# Minibinder mutations against a Gallibacterium tail protein

Target, a Gallibacterium tail protein (possibly a single domain): MTKVKTDNQKTVTLTTKIKRGENTITDIVINKPNVFALKGLKLVDVLNVDVDAITKLLPRVTSPALTEMEIKSLDIVDFTELATSVITFFIKPDQLETA

Starting minibinder, 94 residues: QKKISEEDYKLIFEIIKEYLKEFPGANVRILYYLVKKEFPDFPGKQLLIIVIRFIVVFRLFYEINGEIDEDSEEKIRIIFEKLEIKIAEEKEKQ

The two are predicted to dock like this:
């Protein structure tokens, strides 16, 4: 982990930096989605790991906010970490539900 | 953080591959339980994260290639190796 985590945020360090003019983006903070983050999206598609749904969700929860174009251009490793980070806000570990 | 052996990765890969062949709409909860059944002593939070990563990678490969074959299996394994290295390097930076 590259940062002290909180229940409301997760941090991903990109392996392939995003260039915006003279600036580069390396670290992405994923914020806990609120109900408005899902506007126009179906929660079931996020929970089923629909790539299009994740691509539309990530701009709404990343700081700095990434564009859909930037997300579509991500390396697979970076996309996987971003997607996993946002999905785990919706799915709780099942340690206590196993019996 | 507990490590997954090469044999464990192969077993998880096969479980997820076979499920997605029959049920293309992935179900993270069901897949987690199927994998957890084979790894009952593995920490559940860590295992859930591993399962989600597999599903994401499978989705991306299926989107690109339309199938998951033996050539895809090797490429997916390499992606997981890169993920493990990245995570380990991030921990050393702390």
């Amino acid at each position: 982990m590259t940062k002290v985590k909180t229940d409301n945020q997760k941090t991903v360090t990109l392996t392939t930096k995003i260039k915006r003019g003279e600036n580069t983006i390396t670290d992405i903070v994923i914020n806990k989605p609120n109900v408005f983050a899902l506007k126009g999206l179906k929660l079931v598609d996020v929970l089923n790991v629909d790539v299009d749904a994740i691509t539309k969700l990530l701009p709404r929860v990343t700081s700095p906010a990434l564009t859909e174009m930037e997300i579509k251009s991500l390396d697979i490793v970076d996309f996987t970490e971003l997607a996993t980070s946002v999905i785990t806000f919706f799915i709780k570990p099942d340690q206590l539900e196993t019996a | 953080q507990k490590k997954i052996s090469e044999e464990d990765y192969k077993l998880i890969f096969e479980i997820i591959k076979e499920y997605l062949k029959e049920f293309p709409g992935a179900n993270v909860r069901i897949l987690y339980y199927l994998v957890k059944k084979e790894f009952p002593d593995f920490p559940g939070k860590q295992l859930l994260i591993i399962v989600i990563r597999f599903i994401v990678v499978f989705r991306l490969f299926y989107e690109i290639n339309g199938e998951i074959d033996e050539d895809s299996e090797e490429k997916i394994r390499i992606i997981f190796e890169k993920l493990e290295i990245k995570i380990a390097e991030e921990k050393e930076k702390q």

The site centred on the target's helical stretch from Ile76 to Thr88, flanked by Asn48, Val49 and Val51, by loop residue Ile91, and by Thr13 and Thr15. Binder helix 3 covered the middle, with helices 2 and 4 contributing at the edges.

All structures and binding effects here were predicted by computation, and none was measured experimentally. Each trial mutated the current lead, the best design up to that point, and was compared with it.

## The central helical face

Trial 1 combined Ile52→Gln/Leu83→Val, and the modelled interface deteriorated sharply. In helix 3, Ile52 had rested on target Thr84 and Ile87, while Leu83 in helix 4 had covered target Val77 and Thr80. The mutant could not be placed reliably on the target. A polar amide and a shorter side chain could each have weakened nonpolar packing, but their effects were not separated.

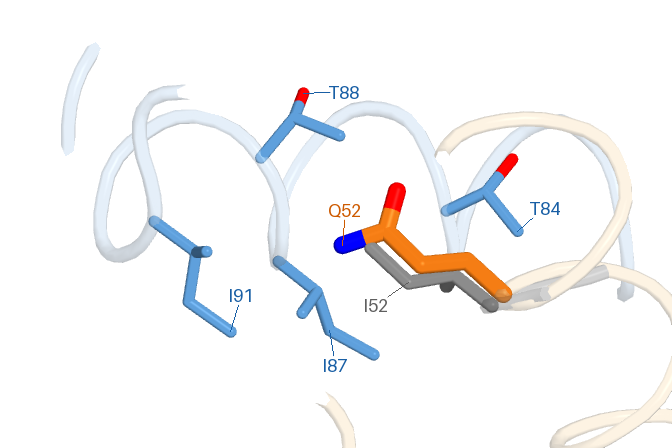
Ile52→Gln beside target Thr84, Ile87, Thr88 and Ile91, with the old side chain gray, the new one orange and target residues blue. In every panel, a dashed line is a polar contact in that particular model; a bond that most other predictions lack is treated as absent in the text.

With Leu60→Ile in trial 2, the modelled interface improved, and this design became the current lead. The helix 3 side chain kept target Ile76 and Phe79 but left Val51, and binder Lys86 lost its salt bridge to target Glu81. Isoleucine branches closer to the backbone and may have fitted this hydrophobic patch better, though the contacts alone did not explain the gain.

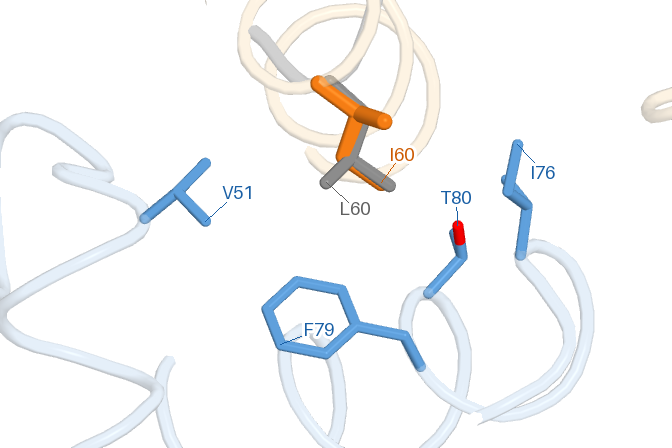
Leu60→Ile with target Val51, Ile76, Phe79 and Thr80.

## The flank around binder helix 2

Trial 3, Ala26→Asn/Phe61→Pro, caused a large deterioration. In a binder loop, Ala26 had only grazed target Asn48, whereas asparagine packed against it and hydrogen-bonded to its backbone. Proline gave up Phe61's contact with target Ile76, and binder Arg59 lost its bond to the backbone of target Val49. Proline may have distorted helix 3, although neither mutation was tested alone.

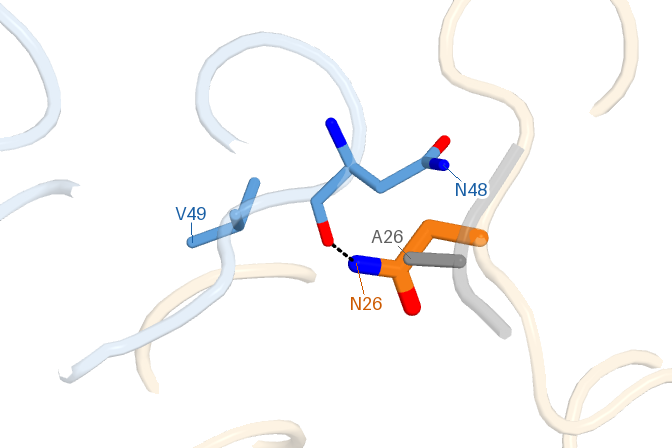
Ala26→Asn beside target Asn48 and Val49.

Arg29→Leu/Ile55→Met improved the modelled interface in trial 4, and both mutations joined Ile60 in the current lead. Position 29 in helix 2 shifted from target Leu96 to Gln95, while position 55 in helix 3 stayed on target Val49. Binder Asn27 now touched target Leu47, binder Val28 made a backbone-to-backbone hydrogen bond with that same leucine, and binder Tyr32 bonded to the backbone of target Leu96. Binder Lys45 and Leu48 left target Pro93, and Arg59's bond to target Val49 was absent. Together, the mutations apparently seated helix 2 more favorably.

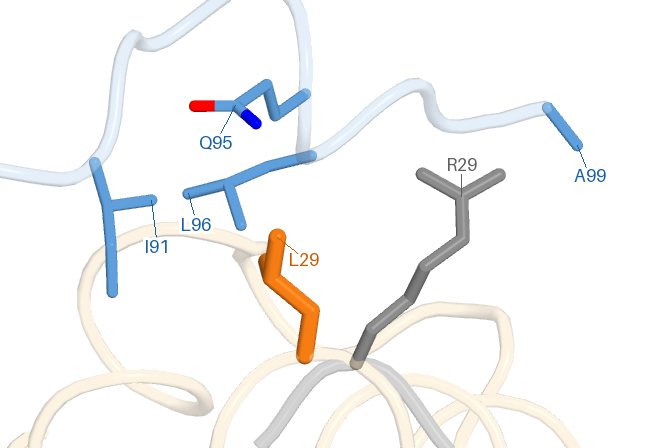
Arg29→Leu with target Ile91, Gln95, Leu96 and Ala99.

## The edge at target Thr13 and Thr15

In trial 5, Glu84→Ala/Lys86→Arg in helix 4 made the modelled interface much worse. Binder position 84 had no stable target contact before or after. Lys86 had hydrogen-bonded to the backbone of target Thr13 and lain against Thr15 and Glu81, but arginine merely brushed target Thr15 and Val77. The backbone of binder Gly25 also lost its bond to target Asn48.

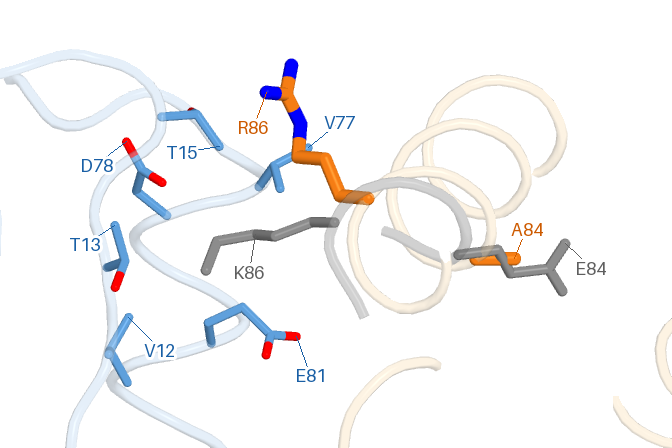
Glu84→Ala/Lys86→Arg near target Thr13, Thr15, Val77 and Glu81.

Trial 6 made Lys86→Arg alone, and the deterioration was again large. Arginine retained the bond to target Thr13 and the contact with Thr15, while exchanging packing on target Glu81 for a salt bridge to Asp78. Binder Ile87 also reached target Met1. These contacts did not explain the loss, but the bulkier guanidinium group may have fitted poorly despite carrying the same charge.

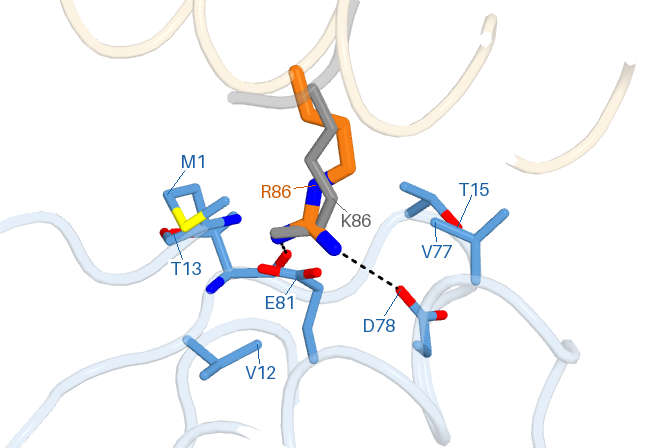
Lys86→Arg near target Met1, Thr13, Thr15, Asp78 and Glu81.

## Along target Ile76 to Thr88

The modelled interface deteriorated greatly with Val57→His in trial 7. This helix 3 valine had scarcely reached target Thr80, and histidine packed against it. However, binder Val56 lost target Ala83, and binder Lys86 lost target Thr13 and Glu81. The larger ring probably gained its contact by displacing other parts of the interface.

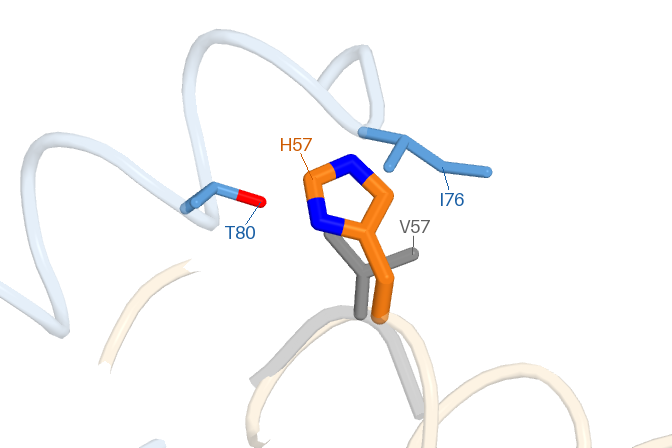
Val57→His beside target Ile76 and Thr80.

Ile52→Thr, in trial 8, brought a deterioration. Threonine still met target Thr84 and Ile87, and other helix 3 residues gained contacts, but the hydrogen bonds from binder Gly25 and Lys86 disappeared. A smaller, more polar side chain presumably covered this patch less well.

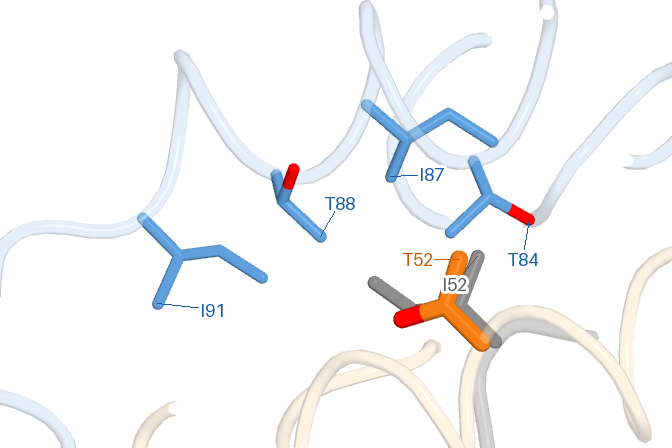
Ile52→Thr with target Thr84, Ile87, Thr88 and Ile91.

Trial 9, Ile79→Val, left the modelled interface essentially unchanged and was not kept. Either side chain reached from helix 4 to target Ile76, which binder Phe61 now also touched. Isoleucine's extra carbon appeared dispensable.

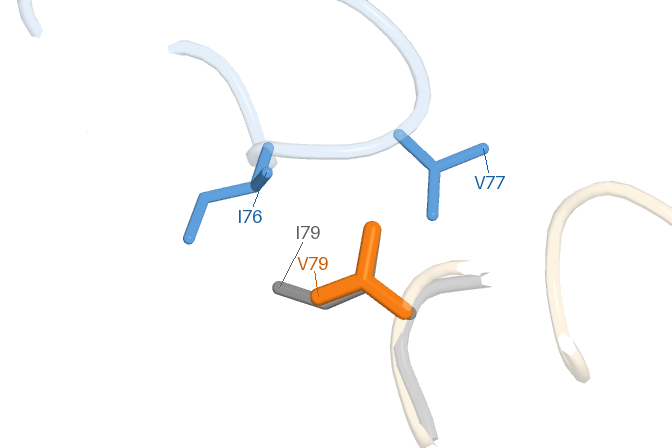
Ile79→Val beside target Ile76 and Val77.

After Arg53→His in trial 10, the modelled interface deteriorated. From helix 3, arginine had packed against target Thr80 and formed a salt bridge with Glu81. Histidine touched target Thr80 and Thr84 but lost that bridge, as might be expected of a shorter, mostly neutral residue. A new bridge from binder Lys86 to target Glu81 apparently did not compensate, and binder Leu83 also lost contact with that glutamate.

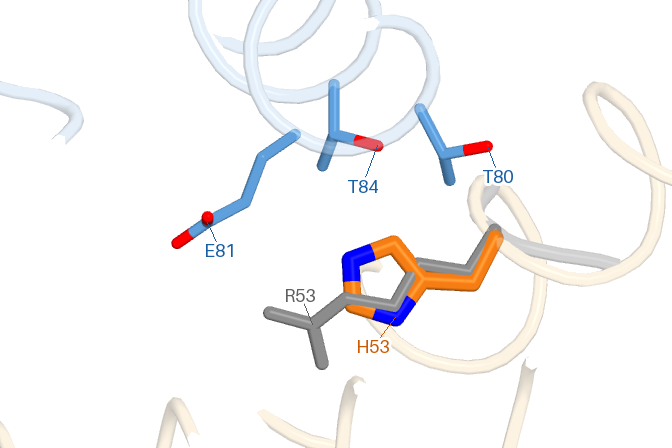
Arg53→His with target Thr80, Glu81 and Thr84.

Trial 11 paired Asn65→Pro/Ile79→Val and produced a severe deterioration. Binder position 65 had no lasting target contact in either form, and Val79 still met target Ile76. Because the valine alone had been neutral, proline was the likely cause. It lacks a backbone amide hydrogen and could have disturbed helix 3.

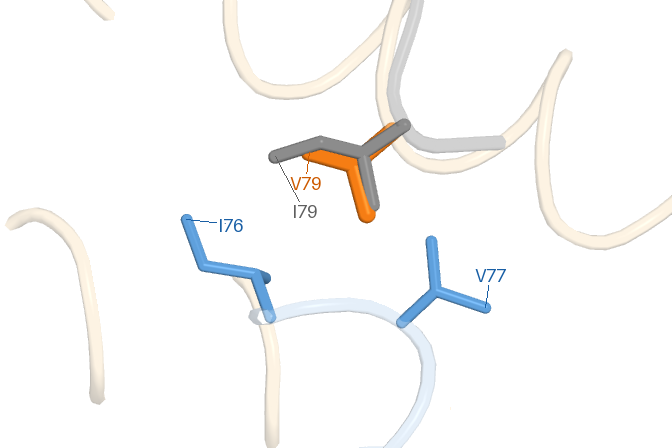
Ile79→Val next to target Ile76 and Val77.

## The target's C-terminal segment

Tyr33→Arg made no appreciable difference in trial 12 and was set aside. The helix 2 tyrosine had hydrogen-bonded to the backbone of target Gln95, whereas arginine only skimmed target Thr98. That peripheral bond seemed to contribute little.

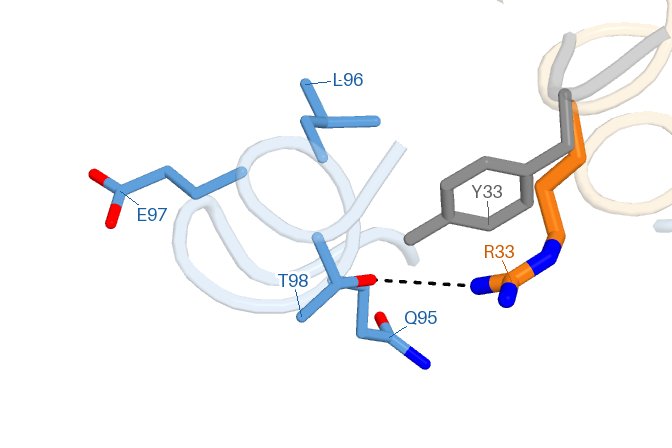
Tyr33→Arg with target Gln95, Leu96, Glu97 and Thr98.

With Lys36→Arg in trial 13, the modelled interface held steady, so the current lead stayed. Arginine preserved this helix 2 position's contact with target Thr98 and added a bond to the backbone of target Leu96. Near a chain end, such a bond may do little more than replace one to water.

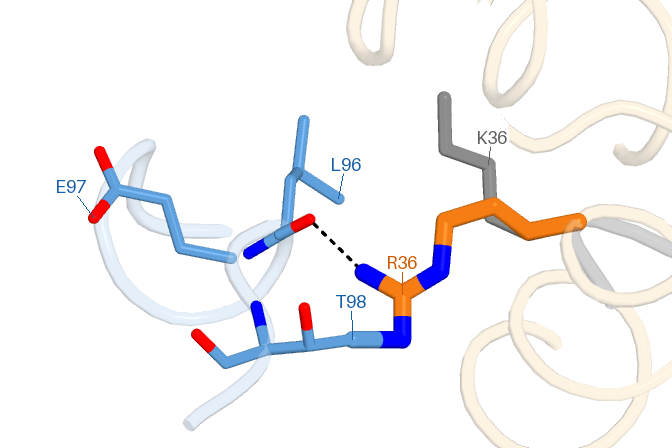
Lys36→Arg beside target Leu96, Glu97 and Thr98.

## Binder helix 3 and its flanks

Trial 14, Ile52→Leu, came out level with the current lead and was not adopted. Leucine maintained the packing on target Thr84 and Ile87. Binder Ile49 gained target Thr84, while binder Val28 lost target Ile91. Size and hydrophobicity appeared to matter more here than branching.

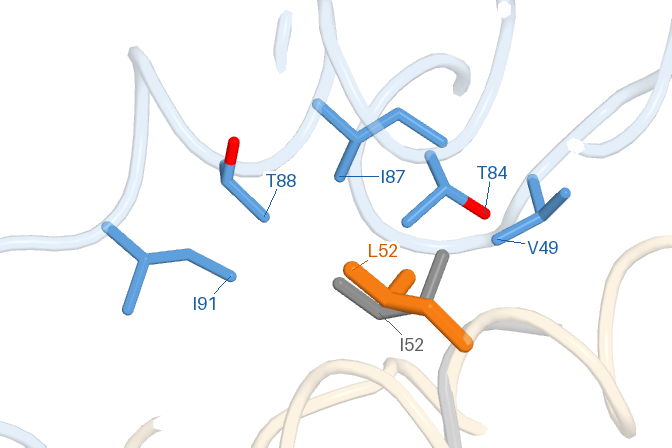
Ile52→Leu among target Val49, Thr84, Ile87, Thr88 and Ile91.

A steep deterioration followed Arg59→Ile in trial 15. Isoleucine still lay against target Val49 but could not reproduce arginine's hydrogen bond to the backbone of target Asn48. This helix 3 position seemed to need both a long stem for packing and a tip that donates hydrogen bonds.

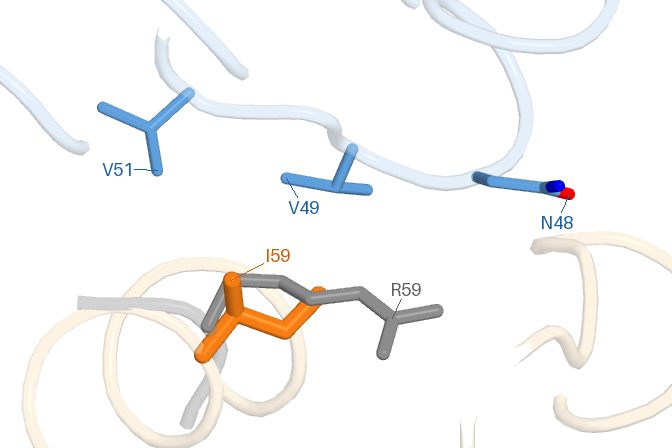
Arg59→Ile with target Asn48, Val49 and Val51.

Trial 16 introduced Lys45→Met/Ile68→Ser, and the modelled interface deteriorated. Methionine in helix 3 settled onto target Leu96, which lysine had hardly touched, while binder loop position 68 had no consistent target contact either way. Binder Tyr33 and Ile49 gained contacts, but binder Val56 lost target Ala83. That central loss, or altered packing within the binder, may have outweighed the gains, and neither mutation could be singled out.

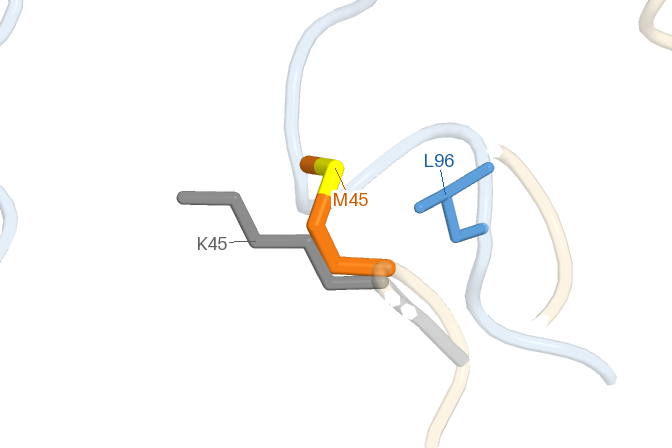
Lys45→Met beside target Leu96.

Leu48→Met was neutral in trial 17 and was not carried forward. Both side chains spanned target Ile91 and Leu96 from helix 3, and binder Leu29 replaced Val28 against that isoleucine. A flexible hydrophobic residue of similar size apparently served equally well.

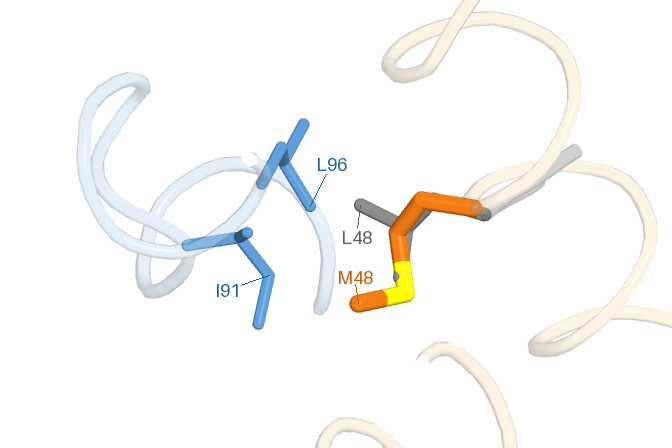
Leu48→Met with target Ile91 and Leu96.

In trial 18, Tyr33→Arg/Lys86→Arg made the modelled interface deteriorate badly. The original residues' bonds to the target backbone at Gln95 and Thr13 gave way to glancing contacts with Gln95 and Glu81, respectively, and binder Gly25 lost its bond to target Asn48. The earlier single mutations pointed to Arg86 as the main cause.

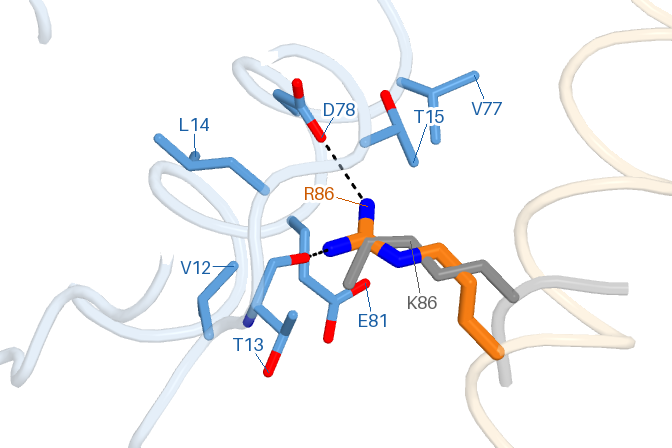
Lys86→Arg near target Thr13, Thr15, Asp78 and Glu81.

Ile52→Asn led to a large deterioration in trial 19. Asparagine kept contact with target Thr84 and Ile87 and added hydrogen bonds to target Thr88 and the Thr84 backbone. Meanwhile, binder Val28 lost target Ile91, and binder Lys86 lost target Thr13 and Thr15. The new bonds probably failed to repay the cost of removing an amide from water, consistent with the other polar residues tried here.

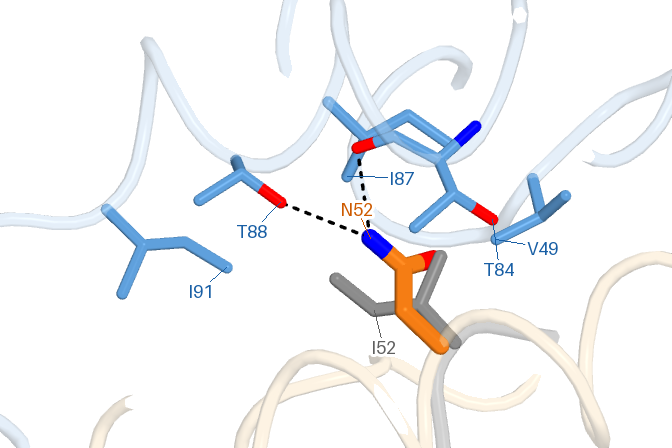
Ile52→Asn among target Val49, Thr84, Ile87, Thr88 and Ile91.

## The whole interface

The best design came from trial 4 and carried Arg29→Leu/Ile55→Met/Leu60→Ile. Its modelled interface was greatly improved over the start and was predicted with confidence.

Final sequence: QKKISEEDYKLIFEIIKEYLKEFPGANVLILYYLVKKEFPDFPGKQLLIIVIRFMVVFRIFYEINGEIDEDSEEKIRIIFEKLEIKIAEEKEKQ

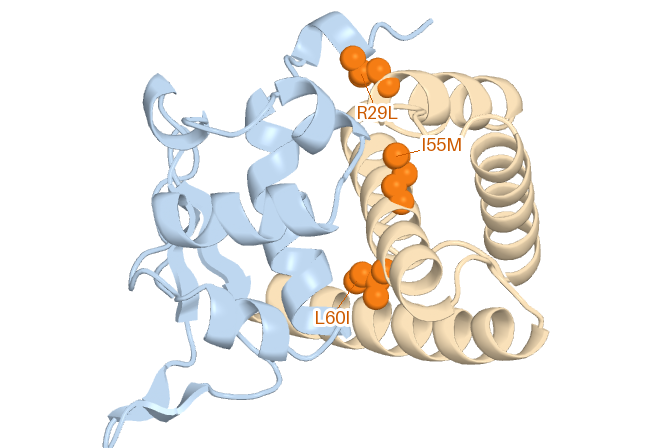
The final complex, with the target pale blue, the binder pale orange and side chains that differ from the start as orange spheres.

The predictions favored a hydrophobic core on binder helix 3: isoleucine or leucine at 52 against target Thr84 and Ile87, isoleucine at 60 against target Ile76 and Phe79, and leucine or methionine at 48 against target Ile91 and Leu96. Binder Val56, never varied, lay at the centre, with Leu83 and either isoleucine or valine at 79 extending the nonpolar surface. Binder Leu29 and Met55 were favored as a pair.

Around this core, the predictions preferred binder Arg59 bonded to the backbone of target Asn48, Arg53 paired with target Glu81, and Lys86 bonded to the backbone of target Thr13. Binder positions 33 and 36 tolerated arginine without benefit. The models disfavored polar residues at 52, histidine at 53 or 57, isoleucine at 59, arginine at 86 and probably proline in helix 3, even where the mutant gained new contacts.